A binder for this site on the DUF2867 domain-containing protein from Rhodoblastus faced a mixed chemical problem: it had to cover nonpolar side chains from helices and strands while accommodating the charged groups and exposed backbone around them. The binder was a nanobody, numbered here sequentially along its chain. All structures and binding outcomes came from computational prediction, and none was measured experimentally.

Target sequence: MGRLQGNRAVCVAPPAACGAALPGHDFADCYEIAVAPDLDAPEAVRRIFANPPRWAAMLMDLRDALVGPFGLKPAPSTGFPVISERPDEVVLGFDDTHLDFRIVARVAGGRATLTTLVRRHNIWGRLYLAAVTPFHRRIARAFAERMA

Starting nanobody: QVQLQESGGGLVAAGGSLRLSCAASGNTRFINDMGWYRQAPGKERELVASIRSGGNTNYADSVKGRFTISRDNAKNTVYLAMASLKPEDTAVYYCAAATGLRIRSGPLRAEEYDYWGQGTQVTVSS

Predicted structure:
């Protein structure tokens, strides 16, 4: 069975319910895509990580290589811990010295949303987010489309 | 909590074959990365092969063309088919799995795997 043609993620307002995943966030964006009505959020998330686009994986490897020397003992943030899991919503993310972030995947009514929330702690977190925001938008859209 | 159970190790003559299995049980919904490592006496643990749930594989140079990793996502089981075995392949073989959700172009580092099996001995006699 073929994939729906022309199915693209669109930038939409973040769902109001997502704010609880990171109180005090100072950045949010959201991408929405049409999905099969029986899709649940854990499967949508699994699809993002099972076979990501090569360009996105290479950008994440580059990011990790550039920020790794500035980290201490823990490995760089190369993974996304699952914070909560429900059939209609999965929340991923972690807290870091420079910023905290969450990725919230929600599914309902044949639609899925992928919301990114960030709370910046210092000037370095602000500079980092500003520098990567254009790349983030491309990555977030691509990840949202992987949920379909 | 994930538990890994290896099987299929043993003694085999050089040039022979073995097939290792590793079944994952427990909360396996977000296991996207599984692999096989080995450790010979006096040596560091090294990657043998890894596989993602999407099918992408990676092999150590020393086993390319001889070993094949495969995965049954429905059973959360990973297999290592080992052919043309050499005495140098003698080691304890460990199954590893990661439940963190990661986006990487290459294999995970050993410290990024969250769960490890007890190991199964493979001995290749000359």
């Amino acid at each position: 069975m073929g994939r729906l043609q022309g199915n693209r993620a669109v930038c939409v307002a973040p769902p109001a319910a997502c704010g609880a995943a990171l109180p005090g966030h100072d950045f949010a964006d959201c991408y929405e895509i049409a999905v099969a009505p029986d899709l649940d959020a854990p499967e949508a998330v699994r699809r993002i990580f099972a076979n990501p686009p090569r360009w996105a994986a290479m950008l994440m490897d580059l990011r990790d290589a550039l920020v790794g020397p500035f980290g201490l003992k823990p490995a760089p943030s190369t993974g996304f811990p699952v914070i909560s899991e429900r059939p209609d919503e999965v929340v991923l993310g972690f807290d870091d010295t420079h910023l905290d972030f969450r990725i919230v995947a929600r599914v309902a009514g044949g639609r899925a949303t992928l919301t990114t929330l960030v709370r910046r702690h210092n000037i370095w977190g602000r500079l980092y987010l500003a520098a990567v925001t254009p790349f983030h938008r491309r990555i977030a859209r691509a990840f949202a489309e992987r949920m379909a | 909590q994930v538990q890994l159970q290896e099987s299929g190790g043993g003694l085999v003559a050089a040039g022979g074959s073995l097939r290792l299995s590793c079944a994952a049980s427990g909360n396996t919904r977000f296991i996207n990365d599984m692999g096989w490592y080995r450790q010979a006496p006096g040596k560091e643990r090294e990657l043998v092969a890894s596989i993602r749930s999407g099918g992408n594989t990676n092999y150590a140079d020393s086993v390319k063309g001889r070993f094949t990793i495969s995965r049954d996502n429905a059973k959360n089981t990973v297999y290592l088919a080992m052919a043309s075995l050499k005495p140098e392949d003698t080691a304890v073989y460990y199954c590893a799995a990661a439940t963190g959700l990661r986006i990487r172009s290459g294999p995970l580092r050993a410290e990024e795997y969250d769960y490890w099996g007890q190991g199964t001995q493979v001995t290749v006699s000359s």

In the starting model, the nanobody's CDR3 laid Leu101 and Ile103 against target Phe49, while Arg104 and Ser105 engaged target Asp61. From CDR1, Phe30 covered target Pro42, Val45 and Val82. This was the first working design.

The first candidate, Gly100Thr/Leu101Phe/Arg104Gln, was predicted to boost binding. Thr100 rested on the target's Gly79–Pro81 loop, where glycine had made no stable contact. Phe101 kept leucine's contacts with target Phe49 and Leu92 and its backbone hydrogen bond to Phe80, and also reached Val45 and Val82. Gln104 exchanged a salt bridge to target Asp61 for packing on Met60 and Asp61 and a hydrogen bond to Asp64. Fuller nonpolar coverage plausibly helped, although credit could not be divided. All three changes entered the working design.

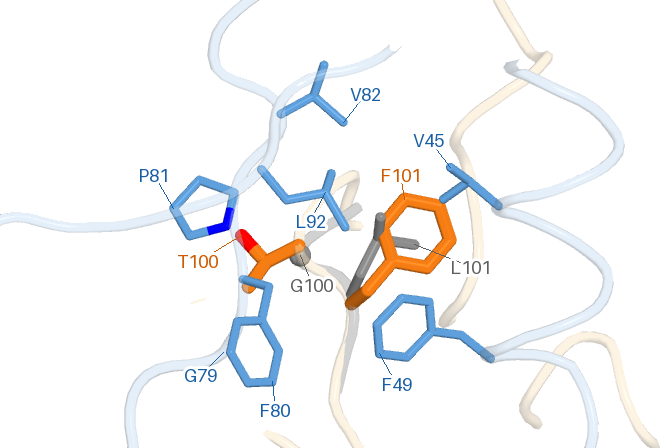
Leu101Phe and Gly100Thr near target Val45, Phe49, Gly79–Val82 and Leu92, with old side chains gray, new ones orange and target residues blue. Throughout, dashed lines are the polar contacts of just the one model drawn; only those that persist from model to model count as bonds in the text.

Ser53Asn/Phe101Tyr/Ile103Asn was far inferior by the score and gave no reliable pose. Ser53 had only grazed target Ala50, but Phe101 and Ile103 had occupied nonpolar surroundings, the latter against target Phe49, Met60 and Phe143. Burying a hydroxyl or amide there may have cost hydration without supplying a hydrogen-bond partner. The candidate was discarded.

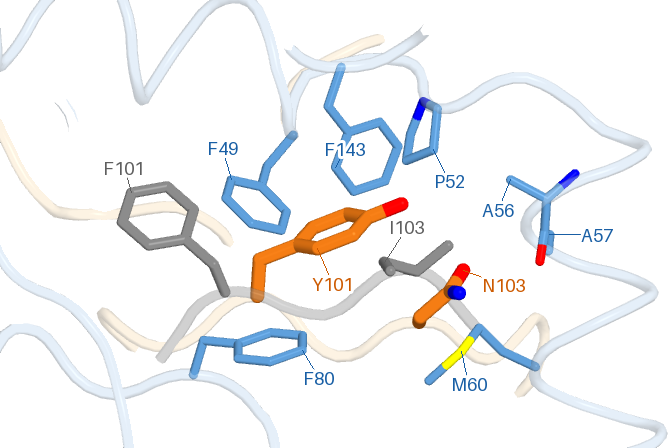
Phe101Tyr and Ile103Asn laid onto the earlier pose, near target Phe49, Met60, Phe80 and Phe143.

Ser53Asp/Gly106Leu proved superior by the score. In CDR2, Asp53 formed a salt bridge with target Arg46 and packed on Ala50, which serine had scarcely reached. Leu106 brushed target Asp61, where glycine had lacked a lasting contact. Position 53 showed the clearer gain in contact, but neither change was tested alone. Both were carried forward.

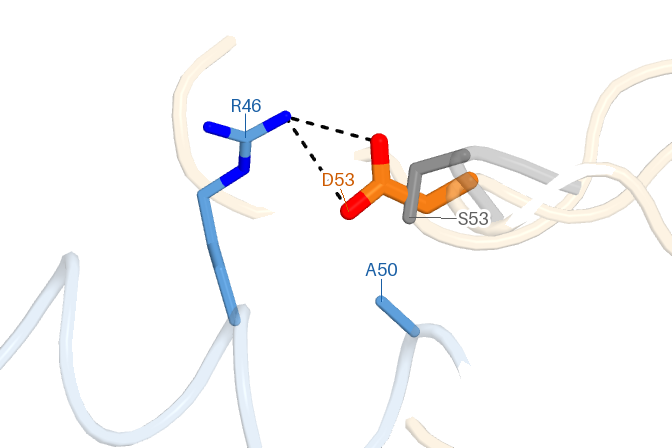
Ser53Asp beside target Arg46 and Ala50.

Phe101Ser/Leu106His was predicted to diminish binding sharply, and the complex could not be modelled with confidence. Since Leu106 had been peripheral, the likelier cause was serine, too small and polar to replace a ring lying among target Val45, Phe49, Val82 and Leu92. The working design stood.

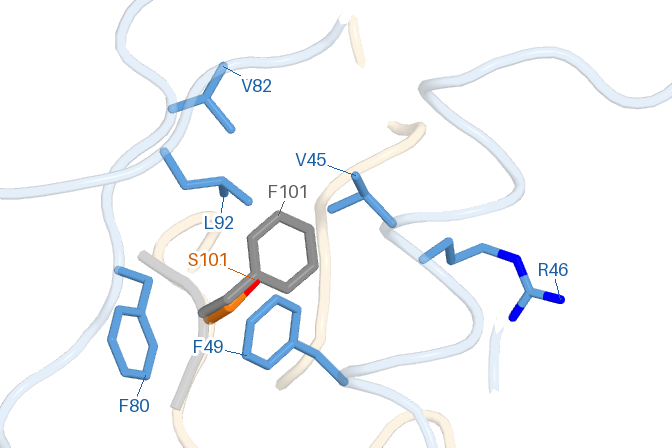
Phe101Ser among target Val45, Phe49, Val82 and Leu92.

With Asn27Tyr/Asn58Tyr, predicted binding received a large boost. Asn27 in CDR1 had just skimmed target Glu85, whereas the longer tyrosine packed against it and formed a hydrogen bond. Position 58 in CDR2 made no consistent target contact before or after, though an indirect contribution remained possible. The nanobody's Arg102 and Glu112 also gained hydrogen bonds to target Thr78. This candidate became the working design.

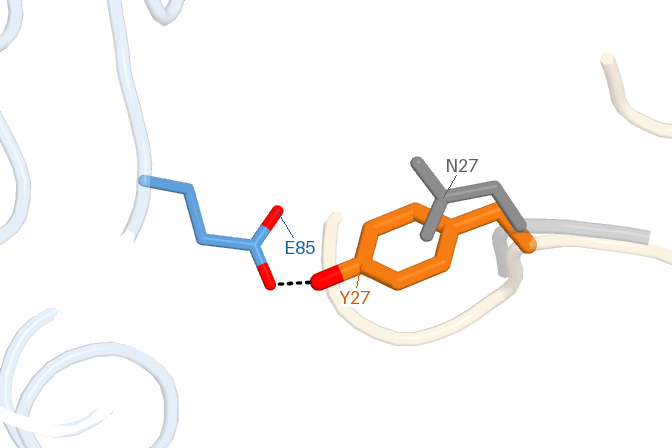
Asn27Tyr beside target Glu85.

Asn32Pro was inferior by the score. In CDR1, Asn32 had packed on target Phe49 and hydrogen-bonded to its backbone. Proline, which has no hydrogen-bond donor, kept neither contact. The nanobody's Tyr27 also lost its hold on target Glu85, suggesting that the rigid ring disturbed the loop. Asparagine was retained.

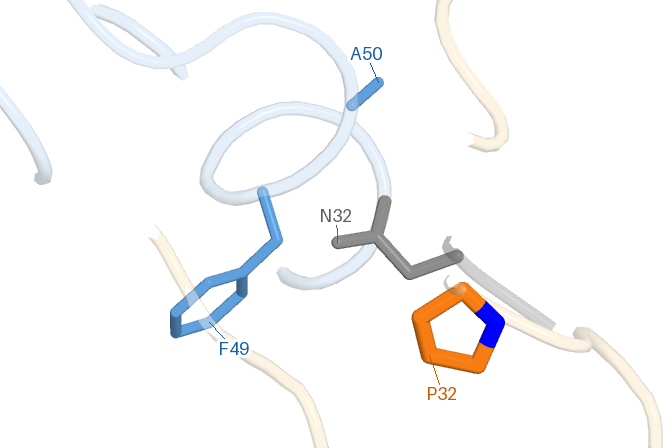
Asn32Pro near target Phe49 and Ala50.

Thr100Asn greatly diminished predicted binding. Asparagine still touched target Gly79 and Pro81 but lost Phe80, and the nanobody's Arg102 lost its hydrogen bond to target Thr78. Threonine's compact, branched shape apparently fitted this loop better than an amide of similar size, and it stayed.

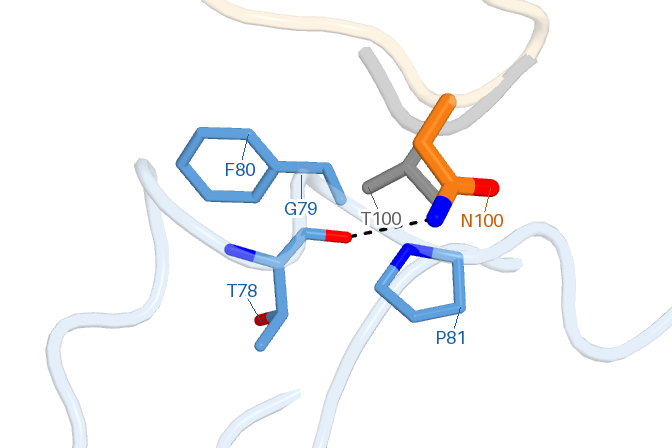
Thr100Asn against target Thr78, Gly79, Phe80 and Pro81.

By the score, Arg102Leu was markedly inferior. Leucine preserved the packing on target Gly79 but could not reproduce arginine's hydrogen bond to Thr78. This edge of the loop thus seemed to call for a long, polar side chain, and the change was rejected.

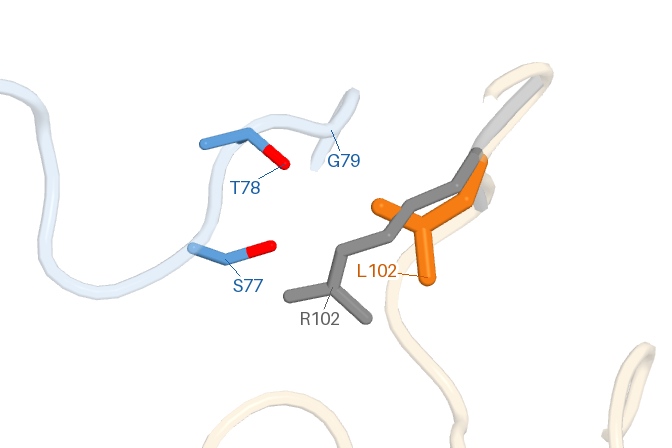
Arg102Leu near target Ser77, Thr78 and Gly79.

Gly54Lys/Thr100Pro was also predicted to diminish binding substantially. Lys54 kept glycine's backbone hydrogen bond to target Ala50 and added packing there. Pro100, however, touched only target Gly79, giving up Phe80 and Pro81, and the bond from nanobody Arg102 to target Thr78 disappeared again. The resemblance to Thr100Asn implicated proline without clearing lysine. Neither was kept.

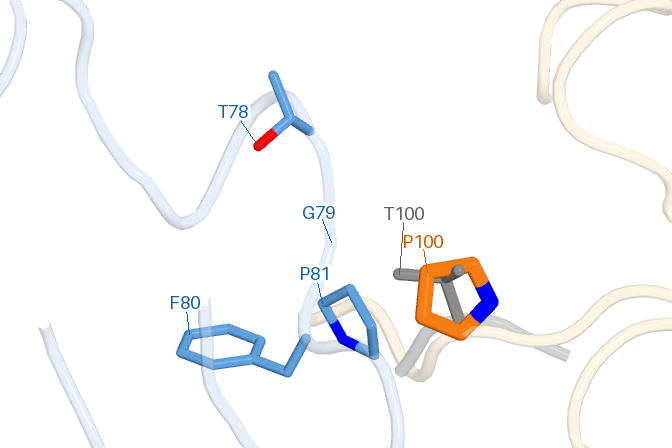
Thr100Pro against target Thr78, Gly79, Phe80 and Pro81.

Arg29Asn/Gly54Leu came out inferior by the score. Asn29 traded arginine's salt bridge with target Asp40 and packing on Pro42 for hydrogen bonds with Arg46 and Glu85. Leu54 kept the backbone bond to target Ala50 and packed on it, but neighboring Asp53 lost its contacts with target Arg46. Either the missing charge at 29 or crowding at 54 could have been responsible, and the pair was dropped.

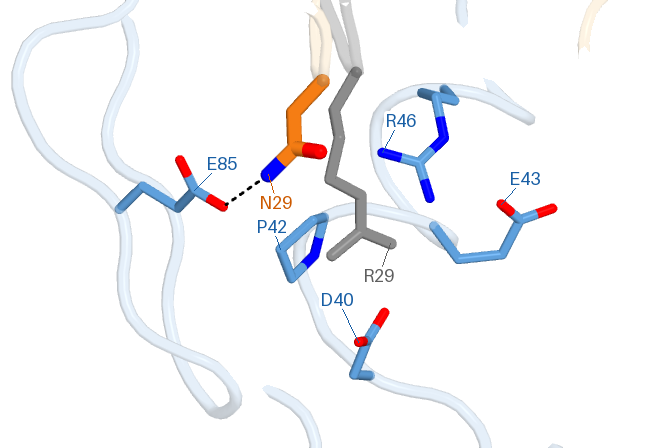
Arg29Asn near target Asp40, Pro42, Arg46 and Glu85.

Asp53Arg was predicted to boost binding. It replaced the salt bridge to target Arg46 with a close approach of like charges, while still packing on Arg46 and Ala50, so the local contacts did not explain the gain. Meanwhile, the nanobody's Arg29 left target Asp40 and Pro42, forming a salt bridge with Glu85 and a backbone hydrogen bond to Arg46. That rearrangement may have outweighed the repulsion. Arg53 joined the working design.

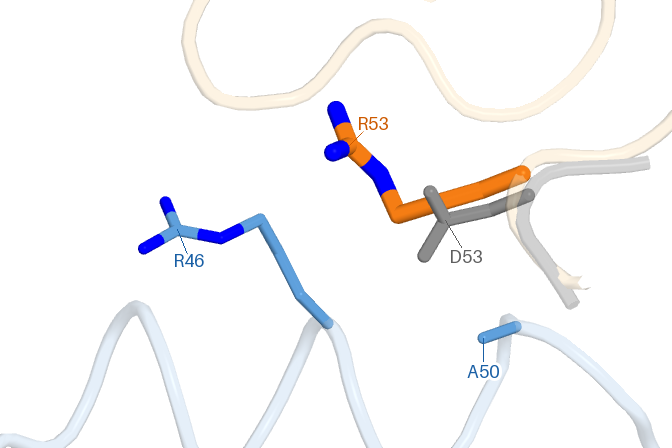
Asp53Arg beside target Arg46 and Ala50.

Arg29Trp/Arg52Ser was much inferior by the score, with no dependable pose. Tryptophan could not supply Arg29's salt bridge to target Glu85, and serine shortened a CDR2 side chain that had rested on target Ala50. Which mattered more was unresolved, and both arginines remained.

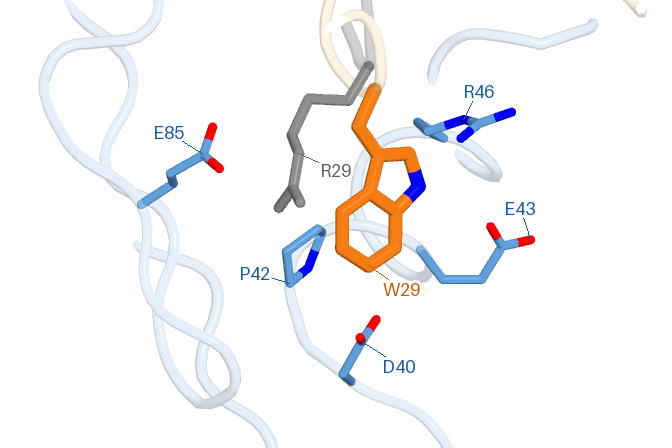
Arg29Trp near target Asp40, Pro42, Arg46 and Glu85.

For Phe101Asp/Arg102Lys, predicted binding was severely diminished and the pose was uncertain. Lysine conserved the charge at 102, although not necessarily the hydrogen bond to target Thr78. Aspartate was the more suspect change, because burying a carboxylate beside target Phe49 and Leu92 should be costly. The candidate was set aside.

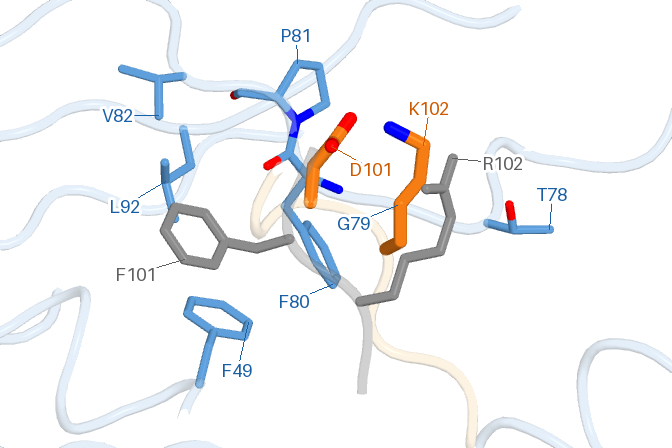
Phe101Asp and Arg102Lys laid onto the earlier pose, near target Phe49, Thr78–Val82 and Leu92.

Thr100Phe/Arg102Asp scored as far inferior and likewise lacked a trustworthy pose. Both original residues had gripped the target's Thr78–Pro81 loop. Phenylalanine may have been too bulky for threonine's place, and aspartate too short and oppositely charged to stand in for arginine. Neither was adopted.

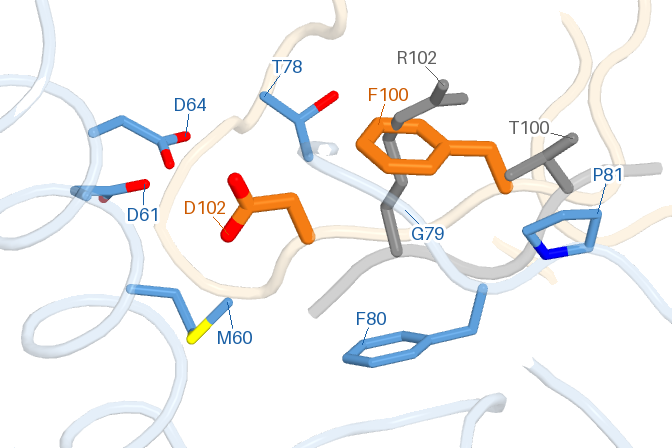
Thr100Phe and Arg102Asp laid onto the earlier pose, near target Asp61, Asp64 and Thr78–Pro81.

Arg53Asp/Ser105Tyr was predicted to diminish binding greatly. Asp53 recovered its salt bridge with target Arg46, while the nanobody's Arg29 returned to target Asp40. Tyr105 abandoned serine's hydrogen bonds to target Asp61, instead bonding to Asn51 and the Pro52 backbone and packing on Pro52, Arg54 and Ala57. Aspartate at 53 had earlier trailed arginine by a smaller margin, so tyrosine probably added to the loss despite its new contacts. The working design was unchanged.

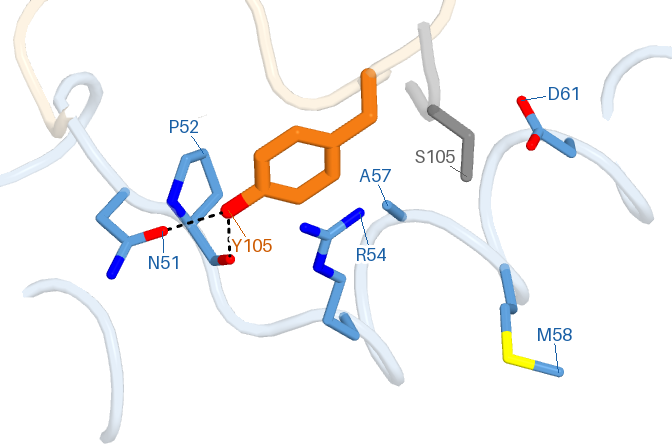
Ser105Tyr near target Asn51, Pro52, Arg54, Ala57 and Asp61.

The score placed Ser105Gly/Glu112Arg as strongly inferior, and no convincing pose emerged. Glycine removed the hydroxyl that had bonded to target Asp61, while arginine reversed the charge of a CDR3 residue that had bonded to target Thr78. Either could have loosened the loop, and both were discarded.

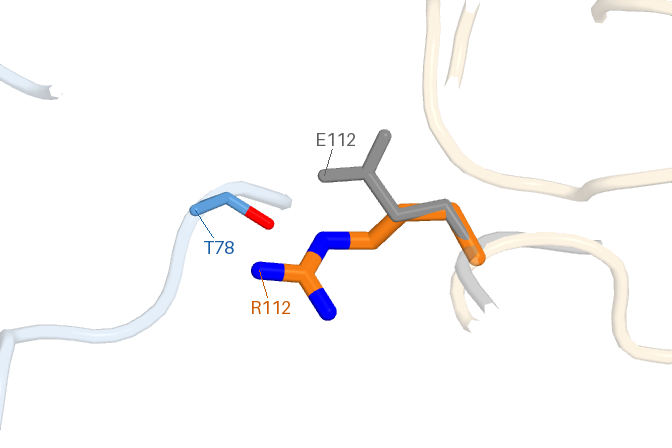
Glu112Arg laid onto the earlier pose, near target Thr78.

Ser105Asp diminished predicted binding by a wide margin. Serine had bonded to target Asp61 through both backbone and side chain, whereas aspartate held no stable target contact. The loss of a hydroxyl donor and repulsion between carboxylates offered a likely explanation, so serine was kept.

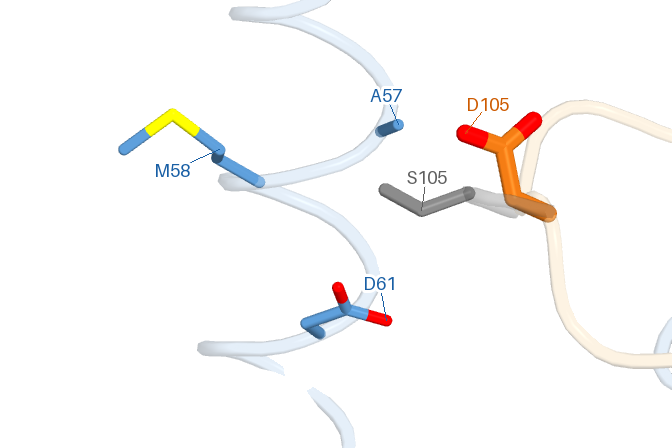
Ser105Asp near target Ala57, Met58 and Asp61.

The best design overall was therefore the one completed by Asp53Arg. It differed from the start by Asn27Tyr/Ser53Arg/Asn58Tyr/Gly100Thr/Leu101Phe/Arg104Gln/Gly106Leu, was far superior by the score, and had a confidently modelled interface.

Final nanobody: QVQLQESGGGLVAAGGSLRLSCAASGYTRFINDMGWYRQAPGKERELVASIRRGGNTYYADSVKGRFTISRDNAKNTVYLAMASLKPEDTAVYYCAAATTFRIQSLPLRAEEYDYWGQGTQVTVSS

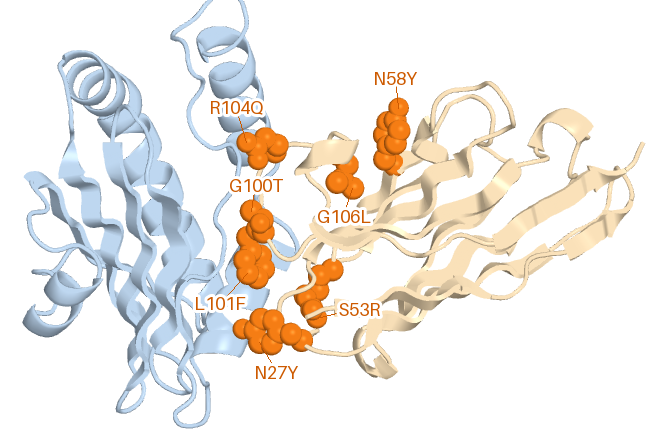
The whole final complex, with the target pale blue, the nanobody pale orange and side chains that differ from the start as orange spheres.

The predictions favored a nonpolar center on the nanobody: phenylalanine at 101 against target Val45, Phe49, Val82 and Leu92, and isoleucine at 103 against Phe49, Met60 and Phe143, flanked by the untested Phe30. Candidates with polar replacements at 101 or 103 fared very poorly, although each carried other changes too.

Around that center, the predictions favored well-placed polar side chains. The target's Thr78–Pro81 loop suited the nanobody's compact Thr100 and hydrogen-bonding Arg102, supported by Glu112. Target Asp61 suited a small hydroxyl donor at 105, with Gln104 reaching Asp64. Target Glu85 was met by Tyr27 and Arg29, and the backbone of target Phe49 by Asn32. At nanobody position 53, arginine was preferred to aspartate despite the nearby target Arg46. The changes to avoid were proline at 32, an amide or ring at 100, leucine at 102, an acid or probably a large ring at 105, and possibly any enlargement of Gly54.